# Reshaping an antibody interface against a YCII-related protein

The target is a YCII-related domain-containing protein from Novosphingobium sp. Gsoil 351: MIPSRQRKIGMKYFFVQGEYSIPFTELTKLSDLVAEHRAYVQQAYDDGHYLLSGPEVPADTGVVIARAPSRTLLNELMEREPFVRDGKVRISRVVEFVPARHRPQIEDWVVG

The starting design is an antibody Fv: VH: EVQLVESGGGLIQPGGSLRLSCSASEFDISIYGMTWVRQAPGKGLEWVSIITLNGIINYADSVKGRFSISRDDSRNTLYLQMNSLRAEDTAVYYCARGIGFDMFLGFSNALDIWGQGTMVTVSS VL: QSALTQPPSASGSPGQSVTISCTGTRSDLGEHDYVSWYQQHPGKAPKLIISENSRRPSGVPARFSGSKSGNRASLTVSGLQTEDEADYYCSSEDISDFRIVFGTGTKVTVL

Folding the sequences together gives this model.
């Protein structure tokens, strides 16, 4: 009997998309807010919430692949994000999905 | 291999024009920030120009109004049009790729891939 | 255009540590600006060794480390090896207009 592999119990996985609510060039001038945002994103990676993120192409919005114990906790994570908190970015889409297949290189994030 | 190759350098007289090209291999320049950096003989690095993935362009004050950055996504090639050249523009010109930025990671224009450079000499 | 200030040279014996400073004005290297470090061997293109103040790209040896506090950044090369003899440049990025400012450069000599 071969044990089936299971994803981490109670963990859910999300594709999250955001949109700028102000012109991008105005956002980049808010230096303190940008610094707070950079720190928040780094902490989200360090805490294991984020797997990867980046701008869409064309670069009008951004996306992140994230995990959290629930959609509610994911929403709290997103609402505390400094750009979202201060109304500079709006979360436009949250899609929960099951990571049924993945490359071996990210297995620690998916199951650990 | 991920690579940048500059071309179009040469000897030109003051007041002349030259267009540099930077061909990218094994990555799509349209989804990165692309940058020109120059280095005069025996001198340090000097930023020249950038074009971001979302089309924002800027120039060093020393070249503003004389140089023009552009890209051709179908040819995967970055360009630097240099007009009204002066002796102080003499340098090796590098193209370089930025790591990129997004609204969830923050902004970074650290230059992770560099070409080997093309020499521009402006002399009578 | 301004440049970030670096010492013109630094040296150490194999196995020792060398630390290179990088300072700027608030406008050139502010509290929130990211610092990158580049290594350049003679006749070669620069190579990124540190980004985002302290992040080491894949393939860069762990003996390279970076830090930043206020308008001052530092690169430390520990366990100095002969191939570390090169010119080193810091840079800052101005997030408001996407400018990059390079440091004046430091020649590291391995004794």
């Amino acid at each position: 009997m071969i044990p089936s592999r299971q994803r981490k119990i109670g963990m859910k996985y999300f594709f999250v998309q955001g949109e700028y609510s102000i012109p991008f060039t105005e956002l980049t001038k808010l230096s303190d807010l940008v610094a707070e945002h950079r720190a928040y994103v780094q902490q989200a990676y360090d805490d294991g919430h984020y797997l990867l993120s980046g701008p869409e192409v064309p670069a009008d919005t951004g996306v992140v692949i994230a995990r959290a114990p629930s959609r509610t906790l994911l929403n709290e994570l997103m609402e505390r994000e400094p750009f979202v908190r201060d109304g500079k970015v709006r979360i436009s889409r949250v899609v929960e999905f099951v990571p049924a297949r993945h490359r071996p290189q990210i297995e620690d994030w998916v199951v650990g | 291999e991920v690579q940048l190759v500059e071309s179009g350098g040469g000897l030109i007289q003051p007041g002349g024009s030259l267009r540099l090209s930077c061909s990218a291999s094994e990555f799509d320049i349209s989804i990165y920030g692309m940058t020109w950096v120059r280095q005069a003989p025996g001198k340090g690095l000097e930023w020249v120009s950038i074009i971001t993935l979302n089309g924002i362009i800027n120039y060093a004050d020393s070249v503003k109004g004389r140089f023009s950055i552009s890209r051709d996504d179908s040819r995967n090639t970055l360009y630097l049009q240099m007009n009204s050249l002066r002796a102080e523009d003499t340098a090796v010109y590098y193209c370089a790729r930025g790591i990129g930025f997004d609204m969830f990671l923050g902004f970074s224009n650290a230059l992770d891939i560099w070409g080997q450079g093309t020499m521009v000499t402006v002399s009578s | 255009q301004s440049a970030l200030t670096q010492p013109p040279s630094a040296s150490g014996s194999p196995g020792q540590s060398v630390t290179i400073s990088c300072t700027g004005t608030r406008s050139d290297l502010g509290e929130h600006d990211y610092v990158s470090w580049y290594q350049q061997h003679p006749g070669k293109a620069p190579k990124l060794i540190i980004s985002e103040n302290s992040r080491r790209p894949s393939g860069v040896p762990a003996r390279f480390s970076g830090s930043k506090s206020g308008n001052r950044a530092s690169l430390t090369v520990s366990g100095l090896q002969t191939e570390d003899e090169a010119d080193y440049y810091c840079s800052s990025e101005d997030i408001s207009d996407f400018r990059i400012v390079f440091g004046t450069g430091t020649k590291v000599t391995v004794l």

All structures and binding effects here are computed, not measured in a laboratory. Binder residues are marked HC (heavy chain) or LC (light chain), and numbering is sequential along each chain.

At the start, CDR-H3 lays HC Met103 and Phe104 against the target's strands around Gly62, while HC Leu105 and Phe107 reach its helices. HC Ile56 and LC Phe98 help cover target Phe24. LC Glu93 forms a salt bridge with target Arg38, and LC His32 hydrogen-bonds to target Asp32. Each design is built from and compared with the baseline, the best design so far.

Design 1. The predicted effect of HC Leu53Trp, HC Leu105Ile and LC Ser96Glu is binding comparable to the baseline. In CDR-H2, the tryptophan trades target Pro55 for Phe24. The isoleucine keeps target Val41 and adds Tyr45, and the CDR-L3 glutamate gains a hydrogen bond to target Ser31. However, LC Glu93 loses its salt bridge, which may offset these gains. The baseline stays.

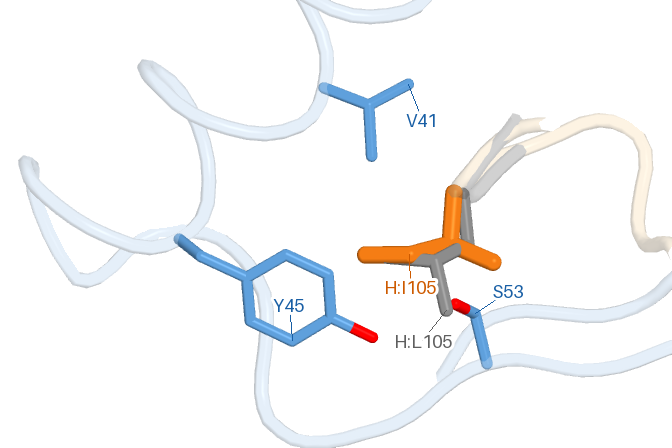
HC Leu105Ile with target Val41, Tyr45 and Ser53, showing the old side chain in gray, the new in orange and target residues in blue. These views use one predicted model apiece and draw its polar contacts as dashes; the text goes by what most predictions agree on, which may be fewer bonds.

Design 2. For LC His32Asp in CDR-L1, the prediction is a setback. The histidine bonds to target Asp32 and rests on Ala35, so an aspartate here plausibly brings like charges together. The variant has no reliable modelled pose, leaving that explanation tentative, and it is dropped.

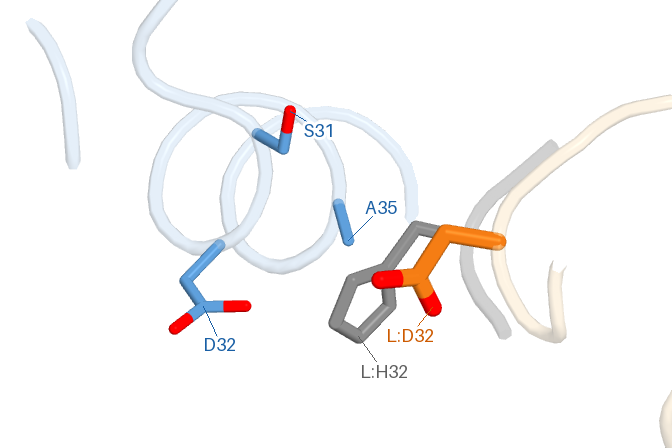
LC His32Asp with target Ser31, Asp32 and Ala35.

Design 3. Swapped into the baseline, HC Gly106Pro greatly boosts predicted binding. The CDR-H3 glycine only grazes target His37 and Arg38, whereas proline sits against target Phe24 and Pro55. Its neighbours also shift: HC Asp102 hydrogen-bonds to target His37, HC Leu105 meets the same histidine, and HC Met103 reaches target Gly54. Proline probably helps by restraining the loop while offering a nonpolar ring to a nonpolar patch. This becomes the baseline.

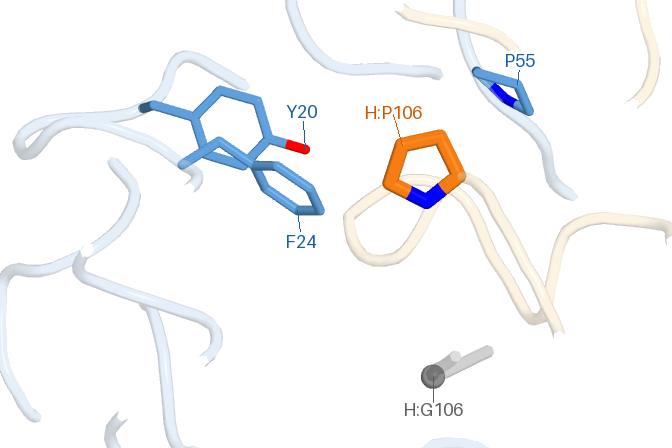
HC Gly106Pro with target Tyr20, Phe24 and Pro55, the old binder overlaid on the new pose.

Design 4. Following HC Met103Thr, HC Pro106Gln, LC Ser96Asn and LC Phe98Trp, the binder is expected to hold the target far less tightly. Threonine gives up methionine's packing along the target's strands, and glutamine loses proline's hold on target Phe24 and Pro55. In CDR-L3, the backbone hydrogen bond to target Lys29 disappears, and tryptophan merely brushes target Phe24 and Thr28. Every site loosens, so no single replacement takes the blame. None is kept.

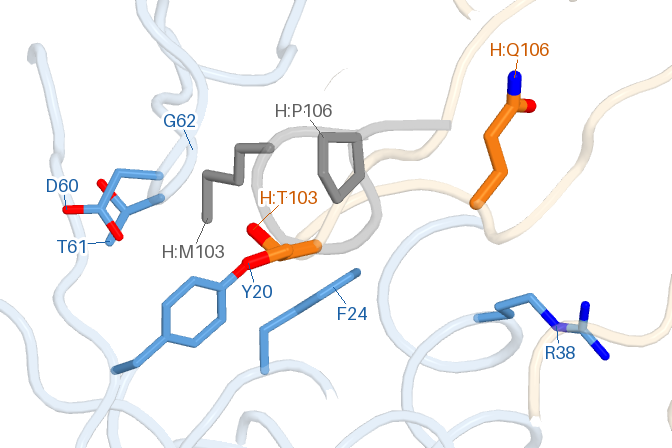
HC Met103Thr and Pro106Gln with target Tyr20, Phe24, Arg38 and Gly62, the old binder overlaid on the new pose.

Design 5. Against the target, the variant with HC Leu53Ile, Asn54Leu and Phe107Trp is predicted to perform worse than the baseline. Isoleucine retains target Pro55 and Ala59, leucine firms up contact with target Phe24 and Ala59, and tryptophan skims target Arg38 where phenylalanine now has no lasting contact. HC Met103 loses target Gly62, but the contacts do not clearly explain the decline. The baseline stands.

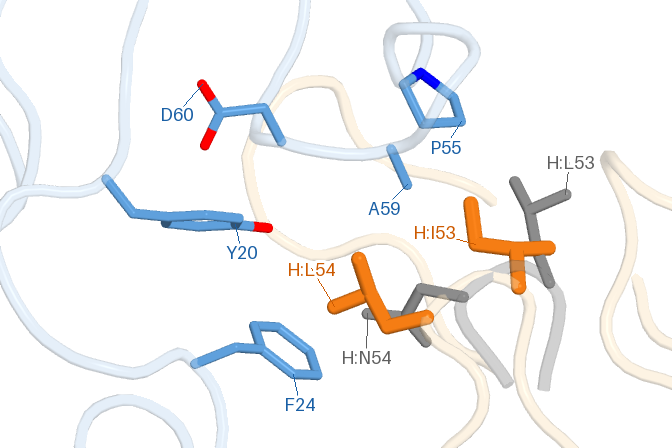
HC Asn54Leu and Leu53Ile with target Phe24, Pro55 and Ala59.

Design 6. The computed binding verdict on HC Phe101Thr, HC Met103Ala, LC Ser96Ala and LC Phe98Leu is much improved. Threonine releases target Arg38 and Val41. HC Ala103 leaves target Val63 and Val64 to lie against Ser53, Gly54 and Gly62. HC Phe104 trades target His37 for Tyr20, and HC Pro106 leaves target Pro55. LC Ala96 keeps the backbone bond to target Lys29, and LC Leu98 retains target Phe24. Smaller side chains may let the loops seat better, though no replacement is tested alone. All four enter the baseline.

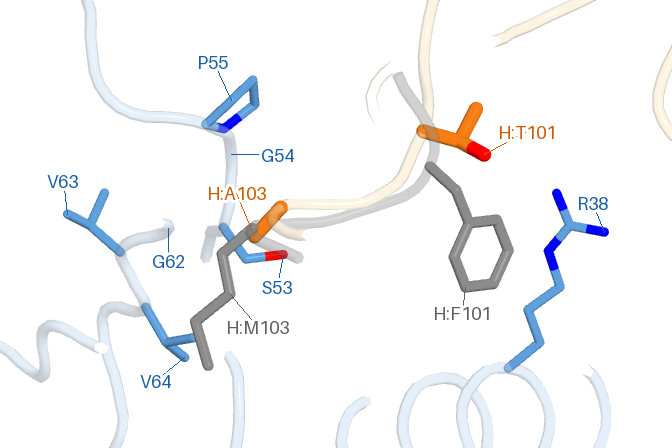
HC Met103Ala and Phe101Thr with target Arg38, Ser53, Gly54 and Gly62.

Design 7. Together, HC Asp28Ser, LC Glu31Ser and LC His32Asp sharply reduce predicted target engagement. The first two remove acidic CDR-H1 and CDR-L1 side chains with no stable target contact, while the histidine rests on target Ala35. No trustworthy pose emerges. Design 2 makes the new aspartate a suspect, without clearing the serines. All are discarded.

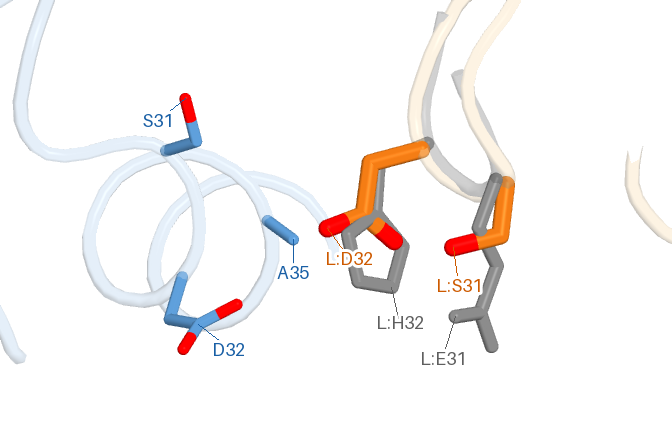
LC His32Asp and Glu31Ser with target Ser31, Asp32 and Ala35, the variant overlaid on the earlier design's pose.

Design 8. For HC Ile56His, HC Leu105Val and LC His32Ser, the prediction is a large setback. HC His56 still meets target Phe24 and Thr25, but is more polar than isoleucine. Leucine spans target Val34, Arg38 and Phe83, whereas the shorter valine reaches only Phe83. Serine adds target Val34 and a backbone bond to Arg38. Poorer hydrophobic packing may outweigh those additions, though losing LC His32 could also matter. The baseline is unchanged.

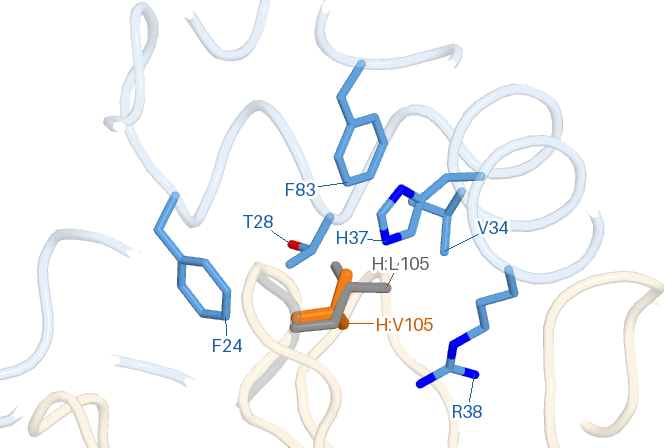
HC Leu105Val with target Val34, His37, Arg38 and Phe83.

Design 9. Swapped into the baseline, HC Ile29Val leaves predicted binding about the same. Neither side chain at this CDR-H1 position consistently touches the target, so trimming a methyl group probably changes little at the interface. It is not carried forward.

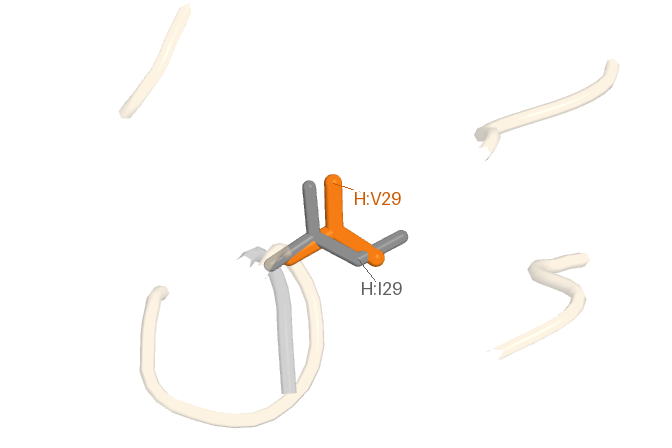
HC Ile29Val, with no target residue close enough to draw.

Design 10. Following LC His32Asp, now alone on the current baseline, the binder is expected to bind far less tightly. Aspartate keeps target Ala35 and adds Val34, a hydrogen bond to Ser31 and a backbone bond to Arg38. Meanwhile, HC Ile56 loses target Thr25 and HC Leu105 loses target Val34. Added contacts need not be favorable: the cost of partly burying a carboxylate near target Asp32 may exceed their benefit. The histidine stays.

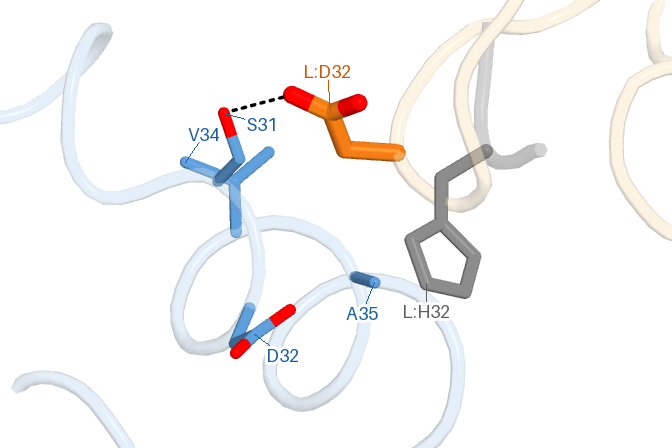
LC His32Asp with target Ser31, Asp32, Val34 and Ala35.

Design 11. Against the target, the variant with HC Ala103Phe, HC Pro106Asp, LC His32Asp and LC Asp97Asn is predicted to perform far worse. Phenylalanine reaches beyond alanine to target Val41, Tyr50 and Val64, and its backbone bonds to Gly62. HC Asp106, however, sets a charge against target Phe24 in place of proline's ring. LC Asp32 again lies along the target helix, and CDR-L3 loses its salt bridge and backbone bond to target Lys29. The new aspartates are plausible liabilities and could mask any effect of the phenylalanine. Nothing is kept.

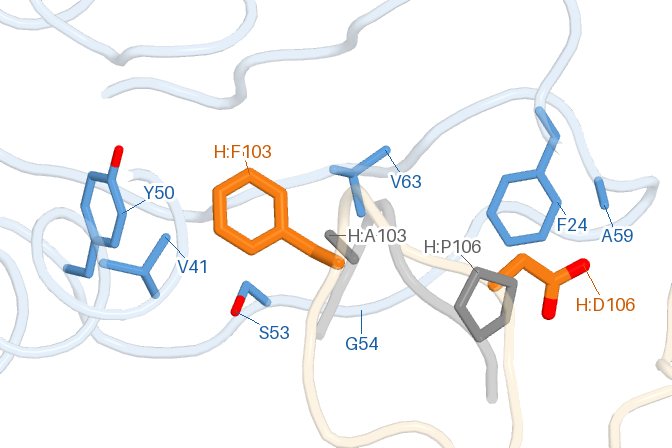
HC Ala103Phe and Pro106Asp with target Phe24, Val41, Tyr50, Ser53 and Gly54.

Design 12. The computed binding verdict on LC Glu93Gln is much worsened. The CDR-L3 glutamate pairs with target Arg38, while glutamine, similar in size but neutral, finds no lasting partner. This isolated replacement strongly suggests that the charge matters. The glutamate stays.

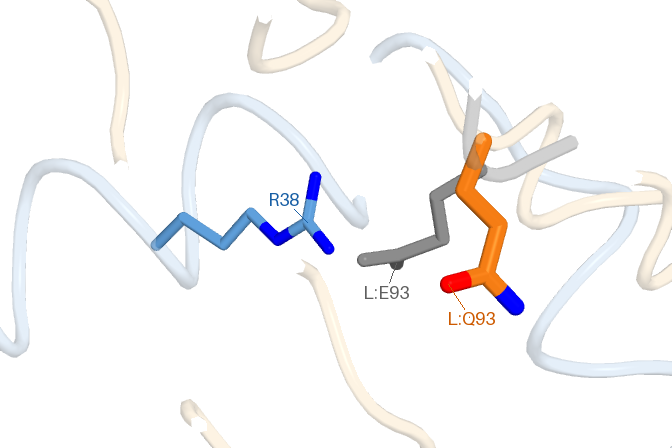
LC Glu93Gln with target Arg38.

Design 13. The predicted effect of HC Thr52Leu, HC Gly100Leu and LC Asp97Asn is improved target engagement. Previously unengaged positions join the interface, with HC Leu52 on target Phe24 and HC Leu100 on target Pro55. Asparagine gives up the salt bridge to target Lys29. Added nonpolar coverage probably outweighs that loss, though the contributions cannot be separated. All three enter the baseline.

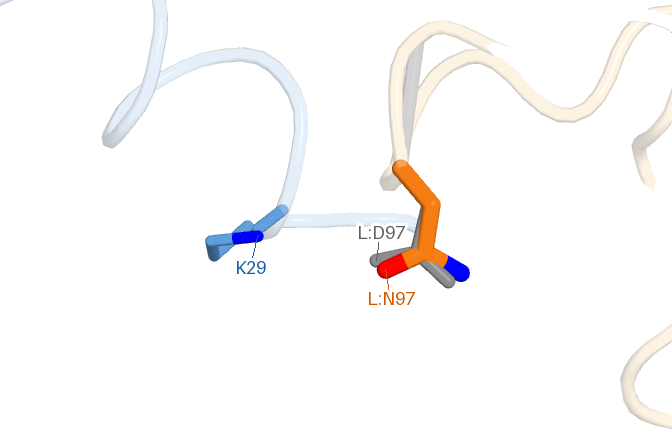
LC Asp97Asn with target Lys29.

Design 14. For HC Ala103Ile, LC Tyr34Trp and LC Arg55Tyr, the prediction is a setback. Isoleucine keeps target Ser53 and Gly54 but loses Gly62, perhaps because its branched side chain fits the strands poorly. Tryptophan rests on target Arg38 as tyrosine does, while the CDR-L2 replacement removes arginine's hydrogen bond to target Gln42. Either loss could contribute, and the baseline holds.

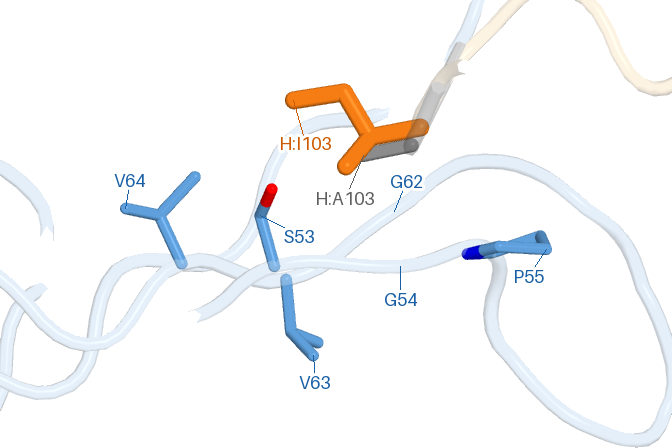
HC Ala103Ile with target Ser53, Gly54 and Gly62.

The best overall is design 13, with a confidently modelled interface and far better predicted binding than the start. It carries HC Thr52Leu, Gly100Leu, Phe101Thr, Met103Ala and Gly106Pro, plus LC Ser96Ala, Asp97Asn and Phe98Leu.

Final sequence: VH: EVQLVESGGGLIQPGGSLRLSCSASEFDISIYGMTWVRQAPGKGLEWVSIILLNGIINYADSVKGRFSISRDDSRNTLYLQMNSLRAEDTAVYYCARGILTDAFLPFSNALDIWGQGTMVTVSS VL: QSALTQPPSASGSPGQSVTISCTGTRSDLGEHDYVSWYQQHPGKAPKLIISENSRRPSGVPARFSGSKSGNRASLTVSGLQTEDEADYYCSSEDIANLRIVFGTGTKVTVL

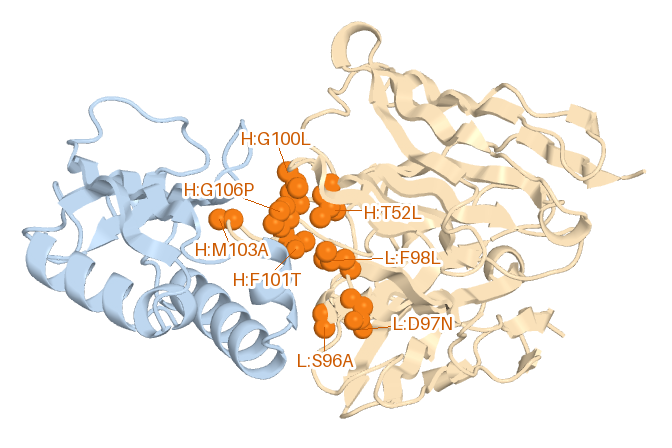
The final complex, with the target pale blue, the binder pale orange and side chains that differ from the start as orange spheres.

The predictions favor a binder that covers target Phe24 and Pro55 with nonpolar side chains. Proline at HC 106 has the clearest support, accompanied by leucines at HC 52, 53 and 100, HC Ile56 and LC Leu98. Within CDR-H3, HC Asp102 bonds to target His37 and HC Phe104 sits among target Gly18, Gly62, Phe83 and Val89. Alanine at HC 103, against the strands, and leucine at HC 105, against the helices, also appear suitable, though that evidence comes from combined replacements.

On the polar side, the predictions favor a negative charge at LC 93 facing target Arg38, histidine at LC 32 beside target Asp32 and, less certainly, arginine at LC 55 for target Gln42. The salt bridge to target Lys29 appears dispensable. They argue against neutralizing LC 93 or placing aspartate at LC 32, and more tentatively against polar residues at HC 106, beta-branched residues at HC 103 and a shorter side chain at HC 105.